# Reading a nanobody interface with FeoA

The surface covered by this nanobody lies on a FeoA family protein from Ignavibacteriales. It combines a largely hydrophobic helical patch with neighbouring strands and a few charged side chains.

Target sequence: MNNITLDKARKGNLITIVNLPGGEINAQLIRIGISEGETLACLQRLPGGTIILQKNRQEIAVGYDLAKNIKIILR

Starting nanobody: QVQLQESGGGLVQAGGSLRLSCAASGRTFSLFAMGWFRQAPGKEREFVATVILSSGYTVYADFVKGRFTLSRDNAKNMVYLQMNSLKPEDTAVYYCGATGSGFVIVLAGFYDYWGQGTQVTVSS

Folding the sequences together gives this model.
Amino acid sequence: MNNITLDKARKGNLITIVNLPGGEINAQLIRIGISEGETLACLQRLPGGTIILQKNRQEIAVGYDLAKNIKIILR
Amino acid sequence: QVQLQESGGGLVQAGGSLRLSCAASGRTFSLFAMGWFRQAPGKEREFVATVILSSGYTVYADFVKGRFTLSRDNAKNMVYLQMNSLKPEDTAVYYCGATGSGFVIVLAGFYDYWGQGTQVTVSS
């Protein structure tokens, strides 16, 4: 299994969260549906590296600096 | 340093409209996103809408359902929240927020700068 980081996701990918960066930020991420084992759709990668994910009907924007610290598996 | 100043709040009847404005000043070239959050008494500050300043990409909370539109005037360092079809449930203090980090722009905890808030009251 090739573990990559969320900043590498592209439009159309389904990604599964493998590992979060830890600390207090994890609780905030879990509250919006970014938790280990969750699968989300990548809707878009914006210029500058921001990743747009979709959980149910809510879009979630994750900036590059955080995205590069989130391990994922591409499906 | 960035300073944010909201305006445009007030009292309006249900079904009415308001336009909120937020002026940014200071080191605005370092900002990644600007947006709106709201807080009703006894509740946590709730995400409403935000825009990624470099691209103009806008994210809305699900409860907006097309009633609110966020727009930006780059030349004036302004963002606007056009609120239509207002409901009593929209009553809250509305805060403009801004962040220089590209973390998670739908979470209030990642915003570095806040205005003082503007009250929106929607009567039935």
């Amino acid at each position: 299994m090739n573990n990559i980081t969320l900043d590498k996701a592209r439009k159309g990918n389904l990604i599964t969260i493998v590992n979060l960066p830890g600390g207090e930020i994890n609780a905030q991420l879990i509250r919006i549906g970014i938790s280990e084992g969750e699968t989300l759709a990548c809707l878009q990668r914006l210029p500058g590296g921001t990743i747009i994910l979709q959980k149910n009907r809510q879009e979630i924007a994750v900036g590059y600096d955080l995205a590069k610290n989130i391990k994922i598996i591409l499906r | 340093q960035v300073q944010l100043q909201e305006s445009g709040g007030g009292l309006v009847q249900a079904g009415g409209s308001l336009r909120l404005s937020c002026a940014a000043s200071g080191r605005t070239f370092s900002l990644f996103a600007m947006g709106w959050f709201r807080q009703a008494p006894g509740k946590e500050r709730e995400f409403v809408a935000t825009v990624i300043l470099s691209s103009g990409y806008t994210v809305y909370a699900d409860f907006v359902k097309g009633r609110f539109t966020l727009s930006r005037d780059n030349a004036k360092n302004m963002v606007y929240l056009q609120m239509n079809s207002l409901k009593p449930e929209d009553t809250a203090v509305y805060y403009c927020g801004a962040t220089g980090s590209g973390f998670v722009i739908v979470l209030a905890g990642f915003y570095d700068y806040w205005g003082q808030g503007t009250q929106v009251t929607v009567s039935s």

Residues are numbered sequentially along each chain, without an antibody numbering scheme. At the outset, the binder's CDR3 loop lies against target Ile25, Gln28, Ile32, Ala61, Gly63, Asp65 and Leu66, while CDR2 covers the strands. Binder framework residues Glu44 and Asp62 form salt bridges with target Arg31 and Arg57, respectively.

All structures and binding effects here are computed, and none is measured. Each design makes substitutions in the binder and is compared with the parent sequence, the best one so far.

## 1. F32L

With F32L, the modelled interface improves. The old CDR1 phenylalanine only grazes target Thr50, and leucine makes no steady contact, so the benefit is probably indirect. Elsewhere, binder Ile52, Val106 and Leu107 gain contacts with target Leu46, Ile32 and Leu29, respectively, while binder Phe110 leaves target Gln28. Leu32 is carried forward.

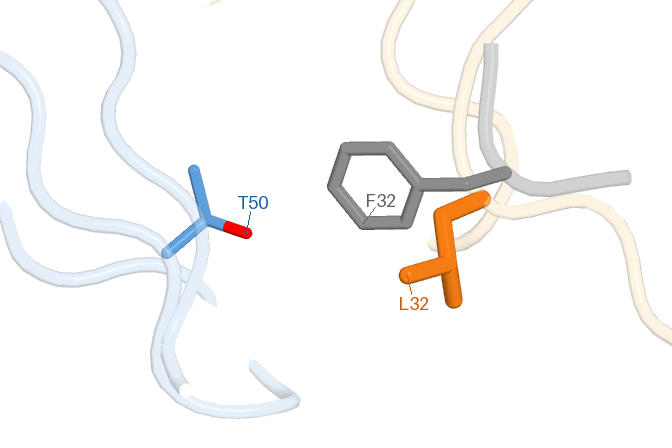
F32L near target Thr50, with the old side chain gray, the new one orange and target residues blue. The close-ups each come from a single predicted structure, whose polar contacts are dashed; a bond that most other predictions lack is treated as absent in the text.

## 2. Y57D, G109L and F110Y

Together, Y57D, G109L and F110Y are expected to reduce affinity, and no reliable binding geometry emerges. In the parent, CDR2 Tyr57 rests on target Gln44, Leu46 and Ile52 and hydrogen-bonds to target Glu59. Aspartate could repel that glutamate, but the CDR3 substitutions may also matter: Gly109 borders target Gln28, and Phe110 contacts target Ile25 and Leu66.

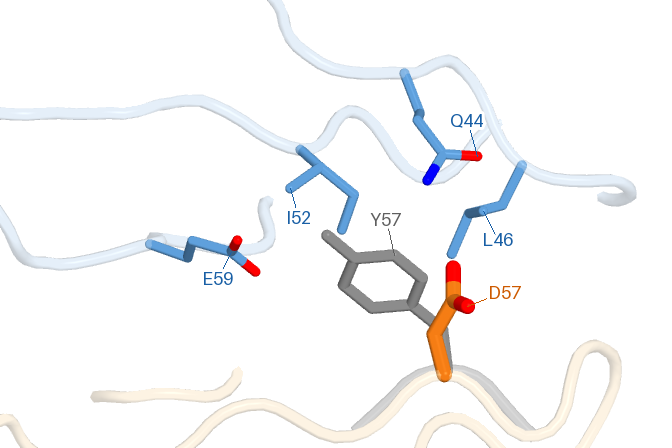
Y57D overlaid on the parent's pose, with target Gln44, Leu46, Ile52 and Glu59.

## 3. F103Y

F103Y scores about level with the parent sequence, which stays. This CDR3 residue keeps its backbone hydrogen bond to target Gly63, and tyrosine reaches target Ile25, Asp65 and Leu66. Binder Val106 and Leu107 lose hydrophobic contacts, perhaps cancelling the gain.

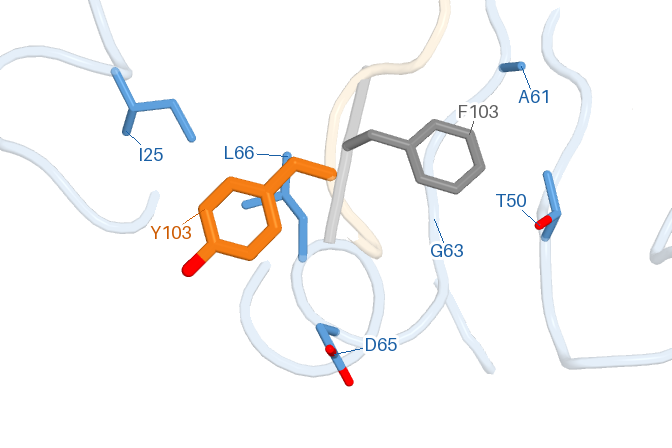
F103Y among target Ile25, Thr50, Ala61, Gly63, Asp65 and Leu66.

## 4. Y57I

The modelled interaction gets much weaker with Y57I, leaving the binder's placement uncertain. Isoleucine is hydrophobic, but has neither a flat face to lay across target Leu46 and Ile52 nor a hydroxyl for target Glu59.

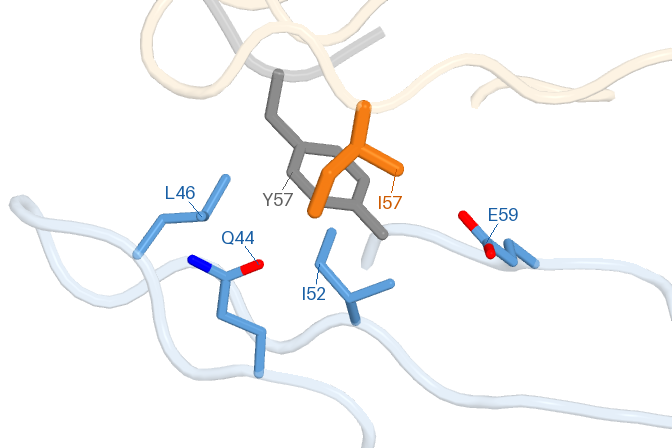
Y57I beside target Gln44, Leu46, Ile52 and Glu59.

## 5. V104D

V104D is expected to hurt, and yields no dependable pose. In the parent, this CDR3 valine sits against target Leu29 and Val62. Placing a charge among those nonpolar side chains probably costs hydration with little in return.

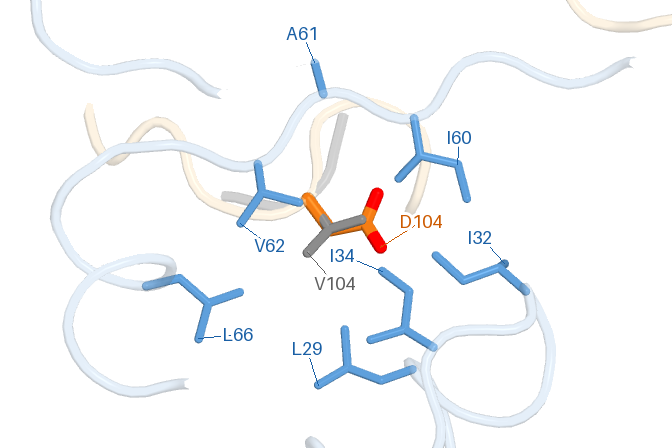
V104D overlaid on the parent's pose, near target Leu29, Ile32, Val62 and Leu66.

## 6. Y57H, G102N and L107S

Combining Y57H, G102N and L107S leaves the modelled interface about as good as before, and the parent stays. Histidine keeps a ring against target Leu46 and Ile52 but loses the Gln44 and Glu59 contacts. In CDR3, Asn102 meets target Asp65, while Ser107 gives up most of leucine's packing. Binder Phe110 gains target Gln28 and Leu29, so gains may be masking losses.

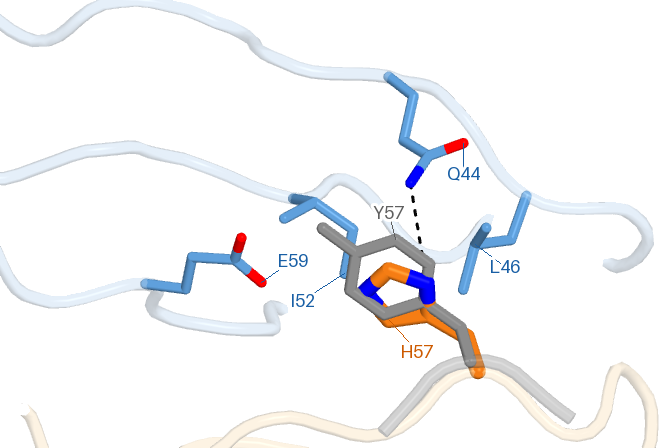
Y57H with target Gln44, Leu46, Ile52 and Glu59.

## 7. Y57N

Y57N scores far below the parent, and the complex cannot be placed with confidence. Asparagine can donate hydrogen bonds, but is probably too short and polar to replace tyrosine's cover over target Leu46 and Ile52.

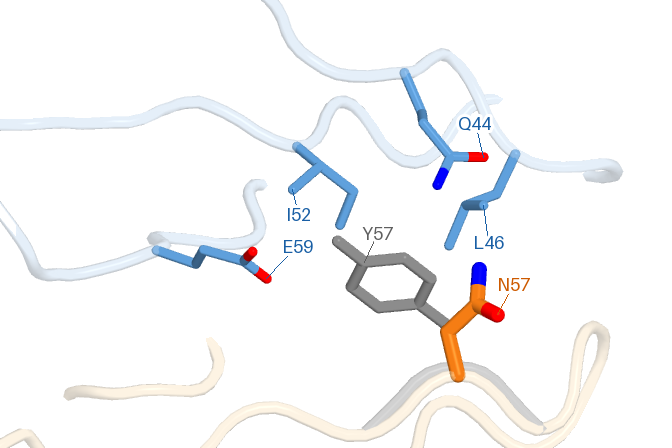
Y57N overlaid on the parent's pose, with target Gln44, Leu46, Ile52 and Glu59.

## 8. Y57L

Under Y57L, the modelled interface deteriorates sharply, with no trustworthy pose. Leucine branches further from the backbone than isoleucine yet also falls short, suggesting that hydrophobicity alone is insufficient on these target strands.

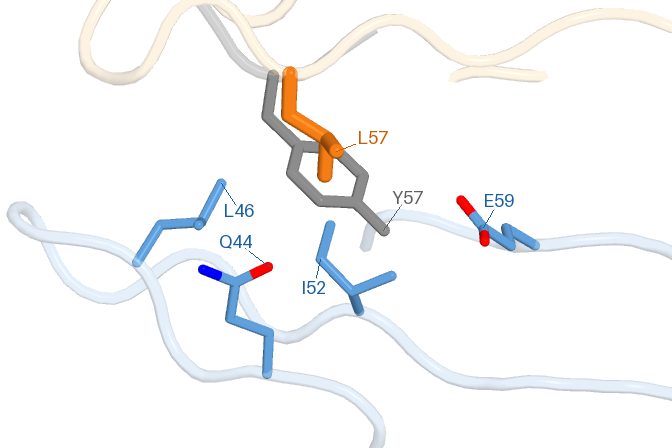
Y57L near target Gln44, Leu46, Ile52 and Glu59.

## 9. Y57T

Y57T is expected to reduce affinity greatly, and the binding geometry is unresolved. Threonine retains a hydroxyl, but holds it close to the backbone, probably out of reach of target Glu59 and with no ring for packing.

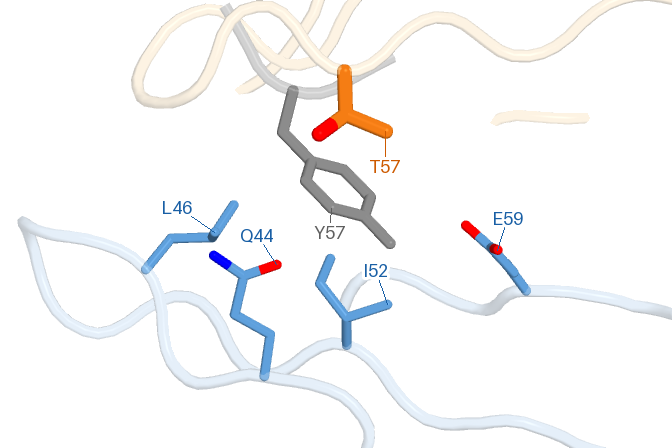
Y57T alongside target Gln44, Leu46, Ile52 and Glu59.

## 10. V106F

The modelled interaction gets weaker with V106F, and no convincing pose results. The parent's CDR3 valine nestles against target Ile32, where a rigid phenyl ring may be too bulky.

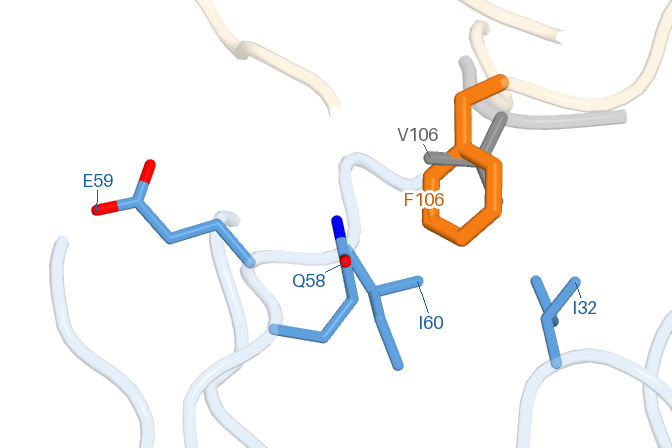
V106F near target Ile32, Gln58, Glu59 and Ile60.

## 11. G102D

G102D is expected to enhance affinity. Glycine only brushes target Asp65, whereas aspartate contacts target Asp65 and Leu66 and hydrogen-bonds to the Leu66 backbone. That anchoring appears to outweigh the nearness of two negative charges. Binder Phe103 also gains target Ala61, though binder Leu107 loses target Leu29. Asp102 joins the parent sequence.

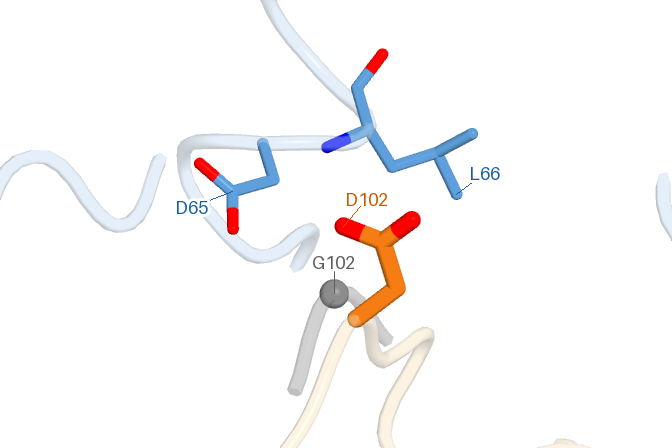
G102D beside target Asp65 and Leu66.

## 12. F103W

F103W scores below the parent. The backbone bond to target Gly63 survives, but tryptophan trades packing against target Thr50, Ala61, Val62 and Gly63 for Ile25. Binder Asp102 shifts from target Leu66 toward Gly63, suggesting that the larger ring disturbs the loop.

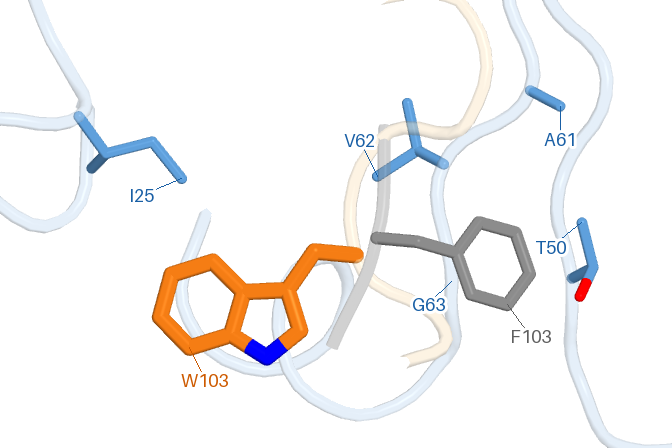
F103W among target Ile25, Thr50, Ala61, Val62 and Gly63.

## 13. Y57E, L107Y and F110Y

With Y57E, L107Y and F110Y, the modelled interface deteriorates severely and has no reliable arrangement. Glutamate would put a like charge near target Glu59, while the tyrosines would bring hydroxyls toward the helical patch around target Ile25 and Ile32. Their individual effects cannot be separated.

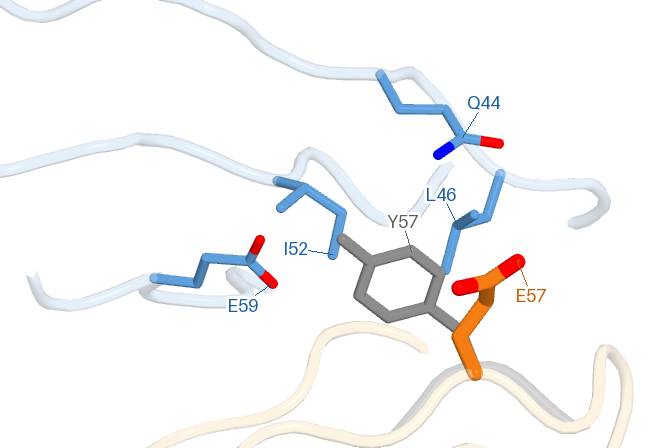
Y57E overlaid on the parent's pose, with target Gln44, Leu46, Ile52 and Glu59.

## 14. I105F

The modelled interaction gets much stronger with I105F. This CDR3 position keeps its backbone hydrogen bond to target Ala61, and its packing spreads from Ala61 to target Thr50 and Gly63. These small residues plausibly leave a shelf for a flat ring. Binder Ser54 gains a bond to the target Pro47 backbone, and binder Asp102 switches its bond from the target Leu66 backbone to that of Tyr64. Phe105 is kept.

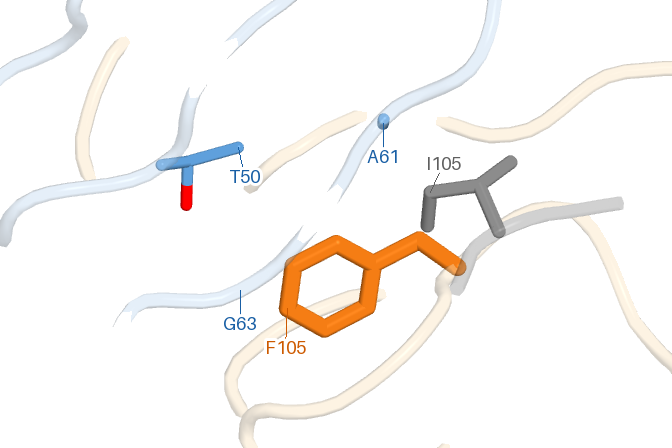
I105F with target Thr50, Ala61 and Gly63.

## 15. F103Y, V106I and G109I

The combination of F103Y, V106I and G109I is expected to help. Tyr103 adds target Ile25 to its contacts, Ile106 bridges target Ile32 and Ile60, and Ile109 rests against target Gln28, which glycine hardly reached. Fuller coverage of the helical patch is a plausible cause, although no single substitution can claim the credit. All three are carried forward.

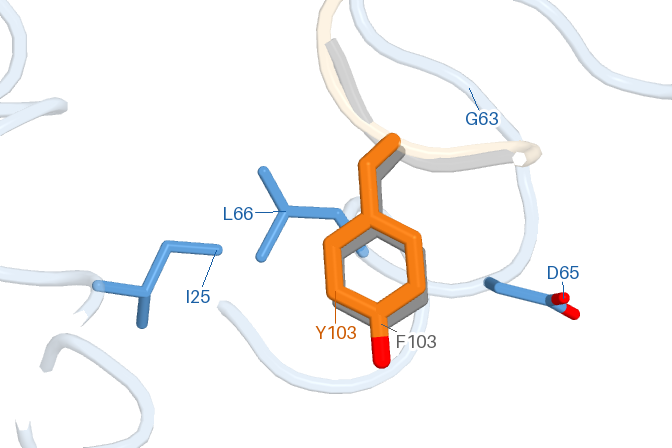
F103Y with target Ile25, Gly63, Asp65 and Leu66.

## 16. S55F, Y103V and F105S

S55F, Y103V and F105S together score far below the parent. In CDR2, Phe55 contacts target Leu46 and Pro47 just as serine does. Val103 and Ser105, however, only skim the target, and their backbone bonds to target Gly63 and Ala61 disappear. Removing both rings probably unseats CDR3.

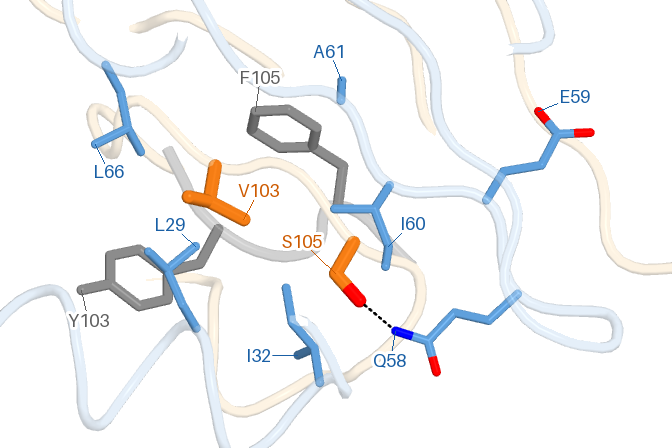
Y103V and F105S, with the parent overlaid on the new pose, near target Leu29, Ile32, Ile60, Ala61 and Leu66.

## 17. Y57W, T58H and D102G

Y57W, T58H and D102G leave predicted affinity essentially unchanged, so the parent stays. Tryptophan reproduces tyrosine's packing and its hydrogen bond to target Glu59, while His58, like threonine, scarcely meets that residue. Gly102 loses aspartate's packing but keeps backbone bonds to target Asp65 and Leu66, so aspartate appears dispensable in this combination.

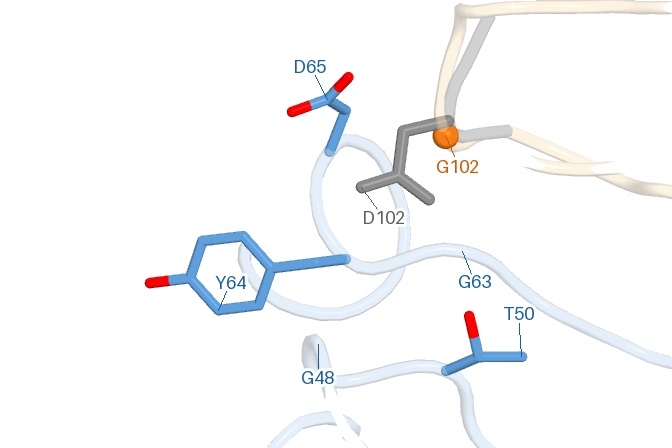
D102G near target Gly63, Tyr64 and Asp65.

## 18. Y57K, D102L and F105T

With Y57K, D102L and F105T, the modelled interaction gets far weaker. Lys57 forms a salt bridge with target Glu59 but loses the ring's packing. Leu102 touches target Leu66 without the earlier hydrogen bonds, and Thr105 loses its hold on target Thr50, Ala61 and Gly63. The new charge pair apparently cannot offset these combined losses.

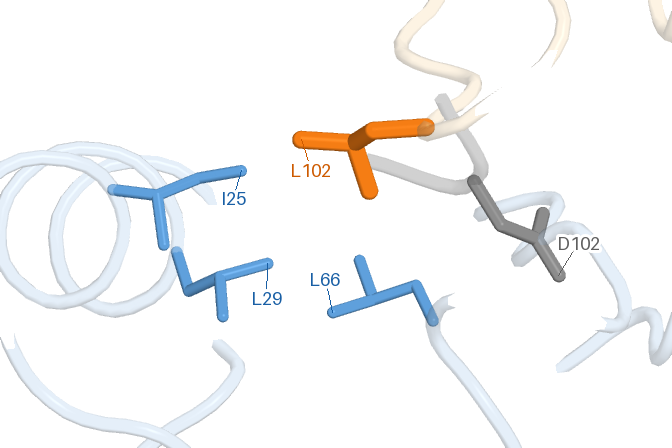
D102L, with the parent overlaid on the new pose, near target Ile25, Leu29 and Leu66.

## What this target wants from a binder

Design 15 is the best overall, carrying F32L, G102D, F103Y, I105F, V106I and G109I. It scores far above the start and has a confidently predicted interface.

Final sequence: QVQLQESGGGLVQAGGSLRLSCAASGRTFSLLAMGWFRQAPGKEREFVATVILSSGYTVYADFVKGRFTLSRDNAKNMVYLQMNSLKPEDTAVYYCGATGSDYVFILAIFYDYWGQGTQVTVSS

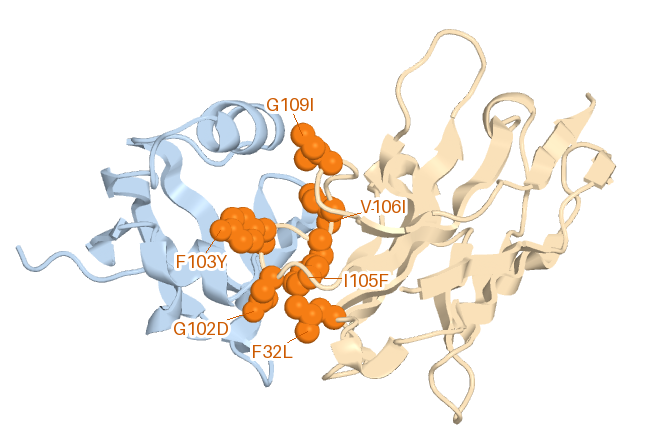
The final complex, with the target pale blue, the binder pale orange and substituted side chains as orange spheres.

The predictions favor an aromatic ring at binder position 57, over target Leu46 and Ile52, with a hydrogen-bond donor able to reach target Glu59. Tyrosine serves well, while tryptophan and histidine are tolerated in the combinations tried.

In CDR3, they favor Phe105 over target Thr50, Ala61 and Gly63, and phenylalanine or tyrosine at binder position 103. Both positions also make backbone bonds to the target. Binder position 102 suits a small residue that hydrogen-bonds around target residues 64 to 66. Aliphatic side chains at binder positions 106, 107 and 109, together with Phe110, cover the helical patch. Outside this loop, Leu32 is favored, probably indirectly, and the framework salt bridges to target Arg31 and Arg57 persist.

The predictions argue against nonaromatic residues at binder position 57, aspartate at 104, oversized rings such as Trp103 or Phe106, and combinations that strip the ring from position 105.